Q: What chemical problem does this site pose? The target is an HTH merR-type domain-containing protein from Hahella, possibly just one domain, and the binder is a nanobody.

Target: MAREIKIDVTYSFTLGELSDRAGVSPDFILELVDLGVLEPTRKDKVLIFESRSLARLQRARRLQRDLDVNLPGIAMCLDLLDEIKQLRWEIDNLRRLHKSEFEE

Starting binder: QVQLVETGGGLVQAGGSLRLSCAASGNTSFLKAFGWFRQAPGKQRELVAAILPSVPPIYADSVKGRFTISRDNTKGSVYLQMNSLKPEDTAVYYCAALALEDEDDFEFYWGRGTQVTVSS

Structure prediction before any mutation:
Amino acid sequence: MAREIKIDVTYSFTLGELSDRAGVSPDFILELVDLGVLEPTRKDKVLIFESRSLARLQRARRLQRDLDVNLPGIAMCLDLLDEIKQLRWEIDNLRRLHKSEFEE
Amino acid sequence: QVQLVETGGGLVQAGGSLRLSCAASGNTSFLKAFGWFRQAPGKQRELVAAILPSVPPIYADSVKGRFTISRDNTKGSVYLQMNSLKPEDTAVYYCAALALEDEDDFEFYWGRGTQVTVSS
């Protein structure tokens, strides 16, 4: 606890820590949880958010700002971005697997 | 530089149908997804439907089963077939396209919108 090992502190956030780090109200974060945009785990009645939740929250803020769209629309847009990322990963993986079959 | 132009809006009786079209022109090869948004007076914009290659389209709950998004890849046109229209569907409908380099480097292109009015 007294040592300067900061990496462990950055893996997970409480609601308050996430709110402070992202610069948004706790109520905004809880709305995103209700919509399924953020999926924290519960540990002893405390919501725990993983590091990927910070990135997803920051993307949600950017979409809200850039699109001027309601929260359900933001949730749908985040799902689309996730799907595009998943598709790109699958294509890259298939290309890597087929590399050993190259004759030239 | 992408331009999107919507057509097909208008006045229709409740229970009726309309088909919206969106023509995309310019450098469209980097566009990854297309969608329709709508905005009723005094409300925020909402996503109605979106289409990506190789996966099923997504729809807002309020329009599932009534609206169908489709794309003609040959012409690069995007369509929204709207059936069983209700007065609550009254809005300006915007075509949108998503350009994406990575998760944090995305850009949306918007059409000017087309008015859909559903009378009871």

A: A binder must cover greasy helical surface while accommodating the charges around it. The target presents Leu63, Leu67, Met76, Leu80, Leu81 and Ile84 among arginines, lysine and acidic residues. Every structure and binding effect here is a computational prediction, not a measurement. Numbering is sequential along each chain, without an antibody scheme, and each round is compared with the baseline, the best design so far.

Q: Is predicted binding lower or higher with glycine in place of Phe106 and leucine in place of Phe108?

A: Far lower. These binder CDR3 rings originally cover the target's Arg62, Leu63, Leu67 and Leu81. The variant has no reliable pose, plausibly because so much hydrophobic surface is removed, but neither replacement can be blamed alone.

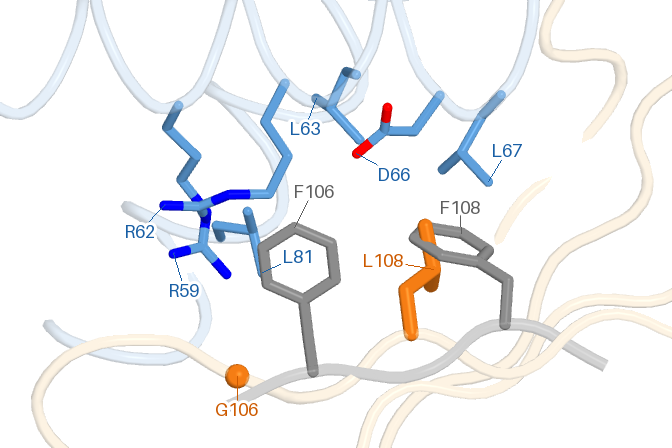
Glycine in place of Phe106 and leucine in place of Phe108 near target Arg62, Leu63, Leu67 and Leu81, with old side chains gray, new ones orange and target residues blue. In every panel, a dashed line is a polar contact in that particular model; the text goes by what most predictions agree on, which may be fewer bonds.

Q: Do tryptophan in place of Ala50 and glutamine in place of Phe106 improve binding, or are they a liability?

A: A large predicted liability, again without a trustworthy pose. Binder Ala50, in CDR2, had touched target Leu80. Crowding there, or a polar amide at 106 facing the target's leucines, could be responsible.

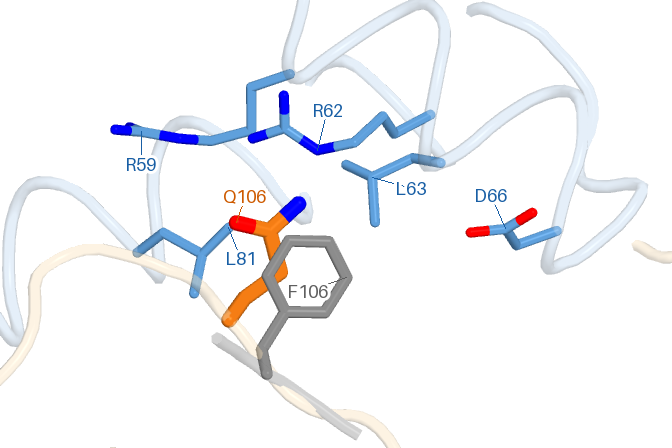
Glutamine in place of Phe106, beside target Arg62, Leu63 and Leu81.

Q: Better, worse or tie for tryptophan in place of Phe106?

A: Better in the prediction, so it becomes the baseline. Tryptophan keeps the packing against target Arg62, Leu63 and Leu81 and reaches Arg59, while a hydrogen bond to Asp66 replaces the backbone bond to Arg62. A broader ring with a hydrogen-bond donor seems suited to this partly greasy, partly polar spot.

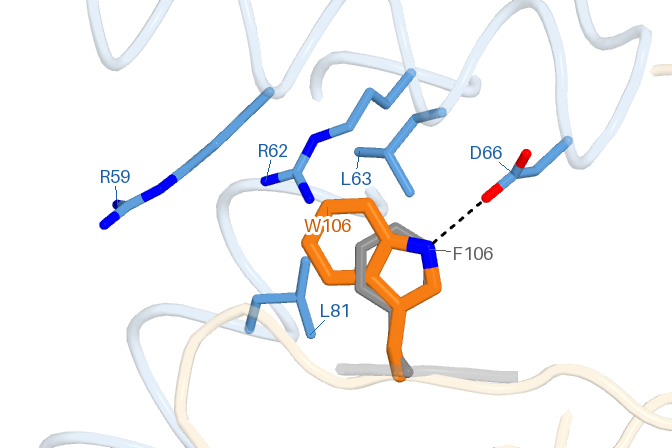
Tryptophan in place of Phe106, with target Arg59, Arg62, Leu63, Asp66 and Leu81.

Q: Can tyrosine in place of Ala50, with aspartate in place of Glu101, out-bind that baseline?

A: Yes, it is predicted to, and both carry forward. Tyr50 spans target Met76 and Leu80, where alanine reached only Leu80. In CDR3, Glu101 grazed target Arg88, whereas Asp101 makes a backbone hydrogen bond to it. Binder Arg45 also gains a backbone bond to target Asp68. This round cannot divide the credit.

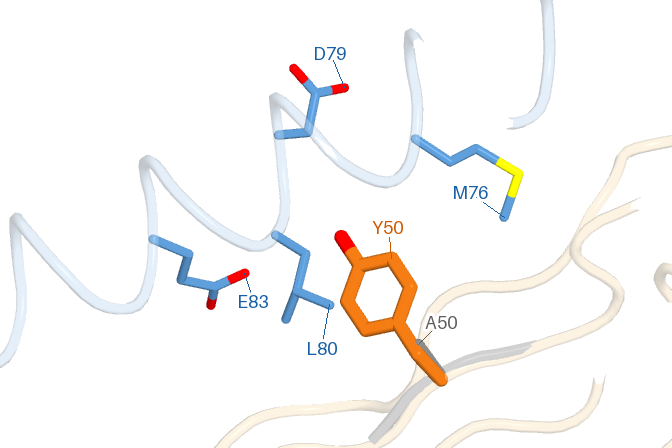
Tyrosine in place of Ala50, near target Met76 and Leu80.

Q: Tell me if threonine in place of Tyr50, with asparagine in place of Asp102, compromises binding.

A: Yes, predicted binding is compromised. Threonine loses target Met76 and scarcely reaches Leu80. Binder residue 102 only brushes target Arg88 either way, so the missing ring is the likelier cause, though removing a charge may matter.

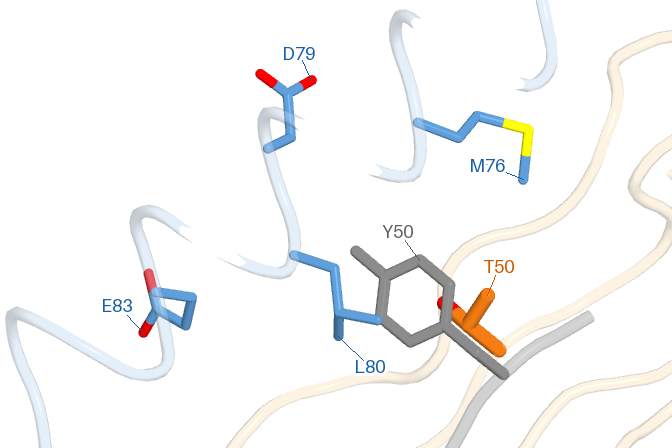
Threonine in place of Tyr50, near target Met76 and Leu80.

Q: Would tryptophan in place of Tyr50 and asparagine in place of Tyr59 be a step backward?

A: Yes, modelled binding worsens greatly. Trp50 holds target Leu80 but loses Met76, and binder Arg45 loses its bond to target Asp68. CDR2 position 59 stays marginal to Met76. Perhaps the larger ring fits poorly, though its effect is not isolated.

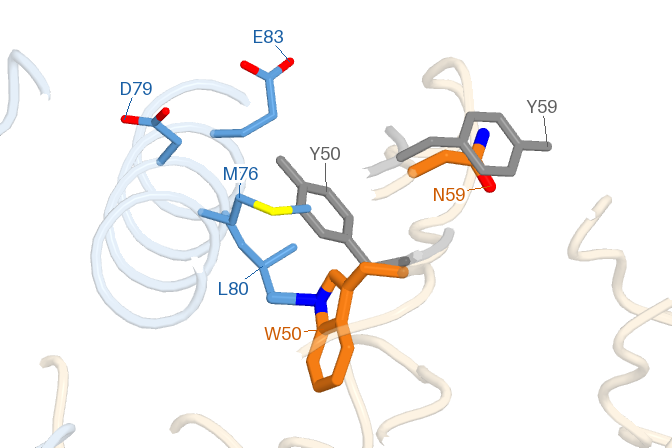
Tryptophan in place of Tyr50 and asparagine in place of Tyr59, near target Met76 and Leu80.

Q: Is binding expected to be lower or higher with isoleucine in place of Phe108?

A: Lower. Phenylalanine touches target Leu63 and Leu67, isoleucine only Leu67, and binder Trp106 loses target Arg59. The shorter, branched side chain apparently cannot fill the ring's space.

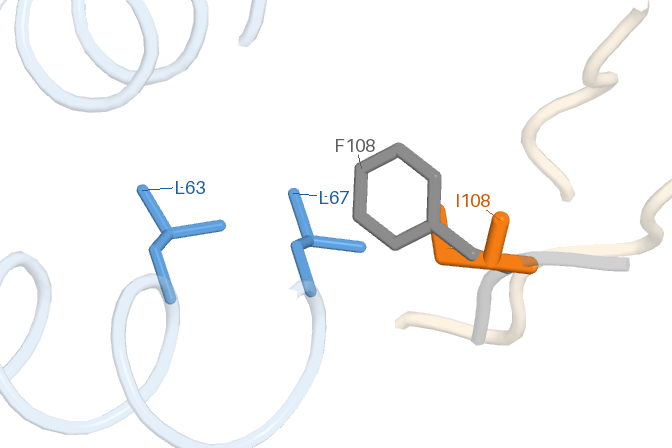
Isoleucine in place of Phe108, beside target Leu63 and Leu67.

Q: Do isoleucine in place of Leu98 and serine in place of Asp101 help or hurt?

A: Neither; they are predicted to be neutral, and the baseline stays. In CDR3, Ile98 keeps target Leu80 and Ile84 but drops Leu81, while binder Phe37 and Leu47 gain target Cys77. Ser101 preserves the backbone bond to target Arg88, which evidently needs no acidic side chain.

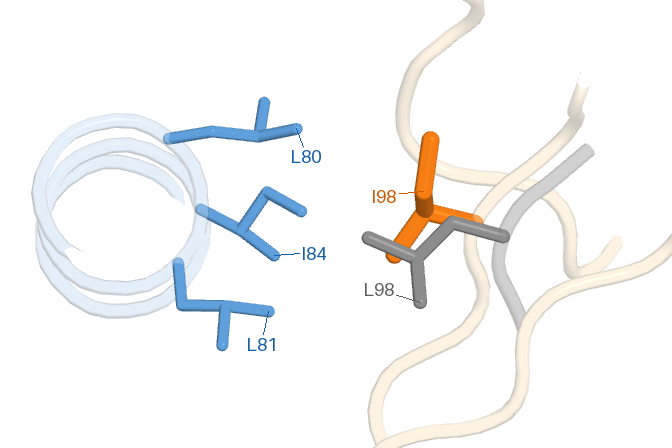
Isoleucine in place of Leu98, with target Leu80, Leu81 and Ile84.

Q: How would you tag leucine in place of Val55 with serine in place of Tyr59: better, worse or tie?

A: A computed tie. In CDR2, Val55 skims target Glu83, whereas leucine rests against Leu87. Binder Tyr50 gains a hydrogen bond to Glu83, but Leu98 loses target Leu81. Position 59 remains peripheral, and the changes bring no net advantage.

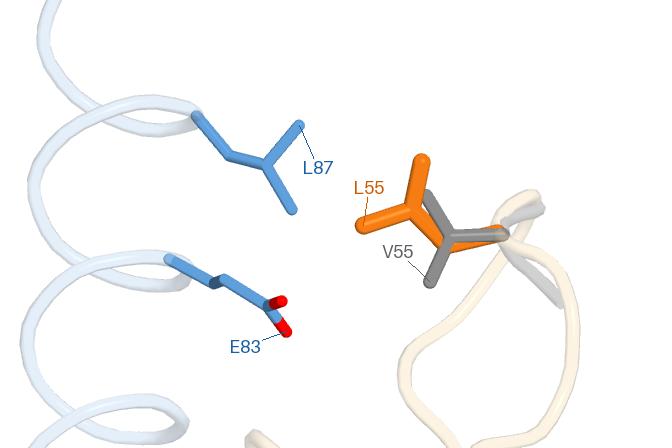
Leucine in place of Val55, near target Glu83 and Leu87.

Q: Can alanine in place of Tyr50, with isoleucine in place of Asp102, beat the baseline?

A: No, it falls short in the prediction. Alanine keeps only target Leu80. Binder Ile58 picks up Met76 and Leu80, apparently without making up for the ring. Residue 102 still hardly meets target Arg88.

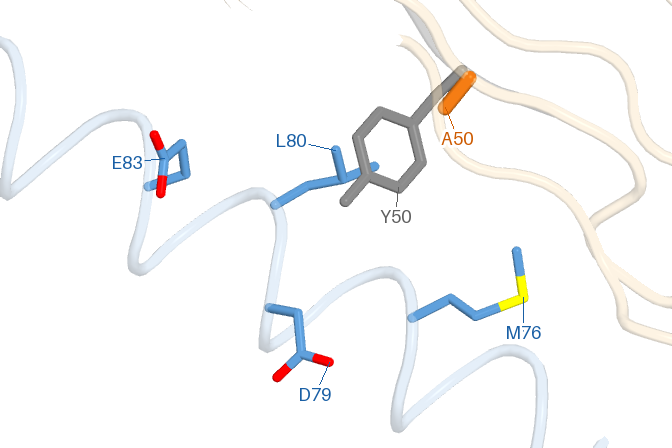
Alanine in place of Tyr50, near target Met76 and Leu80.

Q: Does leucine in place of Tyr50 compromise binding?

A: Yes, severely, as modelled. Leucine retains target Leu80 but misses Met76, and binder Lys32, Arg45 and Leu98 each lose contact with part of the target. Hydrophobicity alone seems insufficient, though the contacts don't explain why leucine fares worse than alanine did.

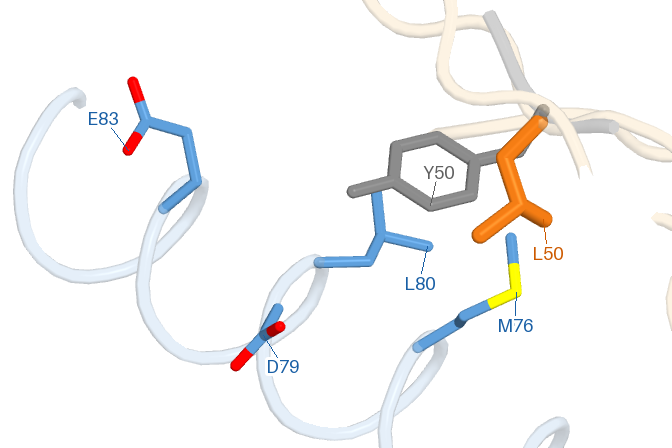
Leucine in place of Tyr50, near target Met76 and Leu80.

Q: Would asparagine in place of Tyr50 and arginine in place of Asp104 set the binder back?

A: Yes, predicted binding worsens sharply. Asn50 loses target Met76. In CDR3, Asp104's salt bridge to target Lys85 disappears, and arginine, despite a backbone hydrogen bond, puts positive charge beside target Arg62. Binder Asp105 gains salt bridges, but lost packing and repulsion may outweigh them.

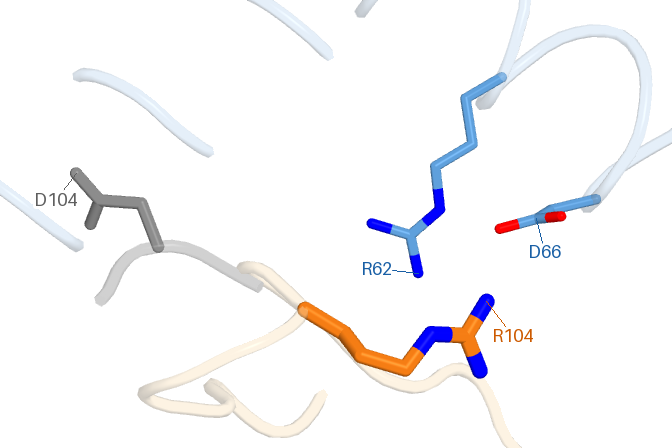
Arginine in place of Asp104 near target Arg62 and Asp66, with the old binder laid onto the new pose.

Q: With only alanine in place of Tyr50, is predicted binding lower or higher?

A: Lower. Position 50 again loses target Met76, and binder Ala33 and Leu98 lose target Leu80, despite Ile58 filling in. Because Asp101 is still present, this isolates a real contribution from tyrosine within the model.

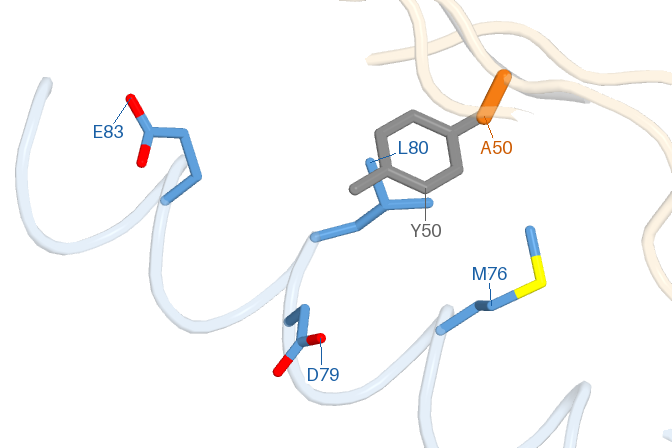
Alanine alone in place of Tyr50, beside target Met76 and Leu80.

Q: Is glutamate in place of Tyr59 an improvement or a liability?

A: Neither; the prediction is neutral. Both side chains merely graze target Met76, and binder Leu98 slips off target Leu81 at no evident cost. This edge position appears tolerant.

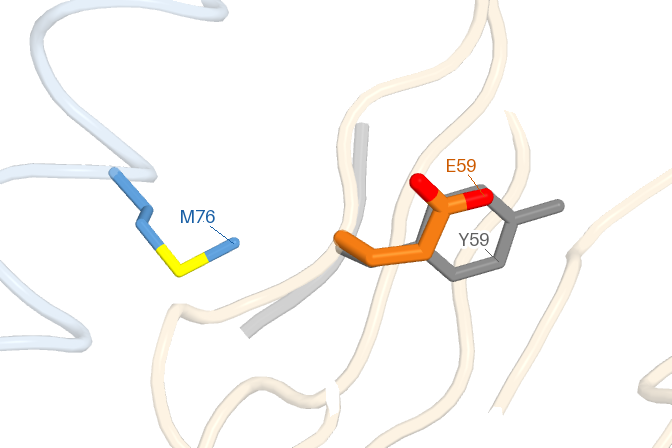
Glutamate in place of Tyr59, near target Met76.

Q: Better, worse or tie for arginine in place of Tyr50 and leucine in place of Phe108?

A: Far worse in the model, with no dependable pose. The rings that covered target Met76, Leu80, Leu63 and Leu67 are both gone. Charge against hydrophobic surface is probably costly, but either replacement could contribute.

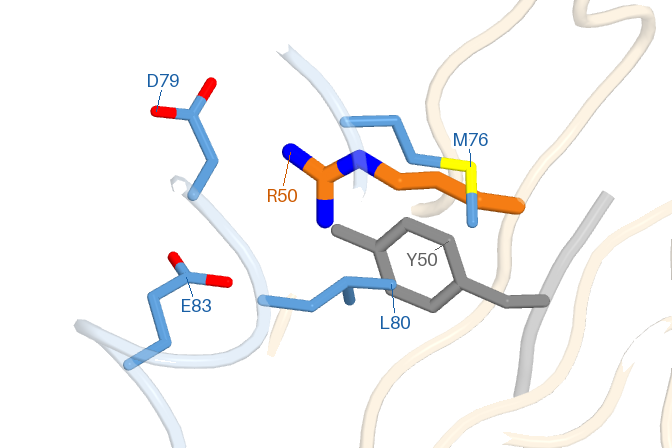
Arginine in place of Tyr50, near target Met76 and Leu80.

Q: Can alanine in place of Tyr50, with threonine in place of Leu100, out-bind the baseline?

A: No, it is predicted to tie. Ala50 loses target Met76, while Thr100, in CDR3, keeps target Ile84 and releases Leu81. Since alanine alone is worse, threonine seems to compensate, although the contacts don't show how.

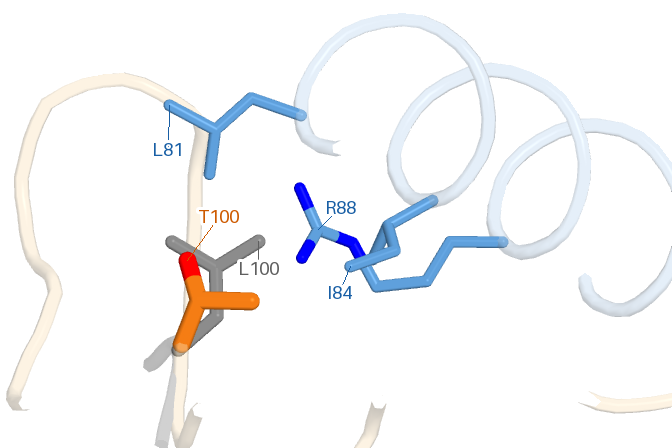
Threonine in place of Leu100, with target Leu81, Ile84 and Arg88.

Q: Tell me if glutamate in place of Tyr59 and phenylalanine in place of Leu100 compromise binding.

A: No, computed binding is intact, at about the baseline's level. Glu59 stays peripheral. Phe100 adds target Lys85 to Leu81 and Ile84, but binder Asp104 and Asp105 lose salt bridges to target Lys85 and Arg62, possibly cancelling the extra packing.

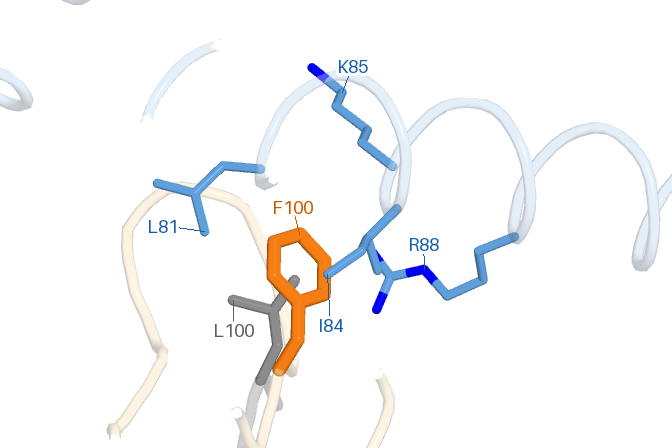
Phenylalanine in place of Leu100, with target Leu81, Ile84, Lys85 and Arg88.

Q: Would aspartate in place of Lys32 and serine in place of Leu100 be a step backward?

A: No, a predicted step forward, and both are kept. In CDR1, Asp32 retains lysine's contact with target Ile84 and adds a salt bridge to Arg88. Ser100 gives up Leu81, keeps Ile84 and takes over Asp101's backbone bond to Arg88. Binder Glu103 gains a salt bridge to target Arg59, while bridges from Asp104 and Asp105 are lost. Better charge matching is a plausible explanation, but neither replacement is tested alone.

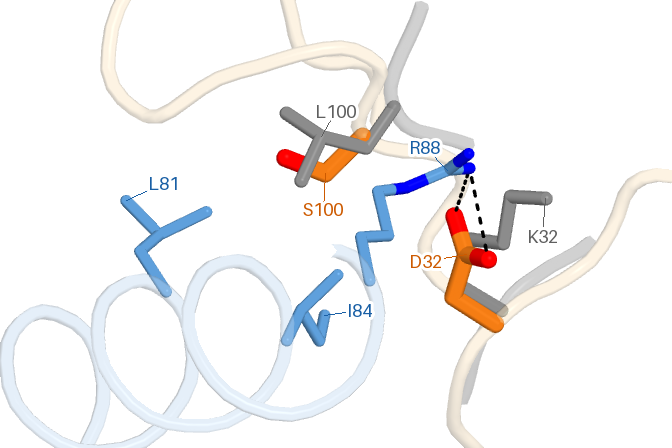
Serine in place of Leu100 and aspartate in place of Lys32, with target Leu81, Ile84 and Arg88.

Q: Which design is best overall?

A: That last one, with a confident modelled interface and far better predicted binding than the start. It carries Asp32, Tyr50, Ser100, Asp101 and Trp106.

Final binder: QVQLVETGGGLVQAGGSLRLSCAASGNTSFLDAFGWFRQAPGKQRELVAYILPSVPPIYADSVKGRFTISRDNTKGSVYLQMNSLKPEDTAVYYCAALASDDEDDWEFYWGRGTQVTVSS

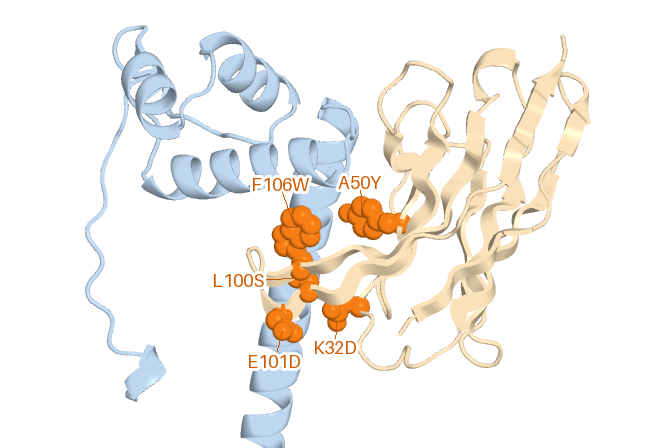
The whole final complex, with the target pale blue, the binder pale orange and side chains that differ from the start as orange spheres.

Q: What does this target want from a binder?

A: The predictions favor particular aromatics over the hydrophobic core: binder Tyr50 across target Met76 and Leu80, Trp106 against Arg62, Leu63 and Leu81, and Phe108 on Leu67. Binder Leu47, Leu52 and Leu98 extend that cover, while framework Arg45 bonds backbone to backbone with target Asp68 and Asn70.

Along the basic rim, they favor acids: binder Asp32 facing target Arg88, Glu103 facing Arg59 and Lys85, and Asp104 facing Arg59. A small polar residue seems to suit binder position 100, and positions 55, 59 and 101 appear to allow some freedom. The predictions argue against giving up the rings at 50, 106 or 108, against assuming any bulky hydrophobe can stand in for Tyr50, and, less certainly, against positive charge beside target Arg62.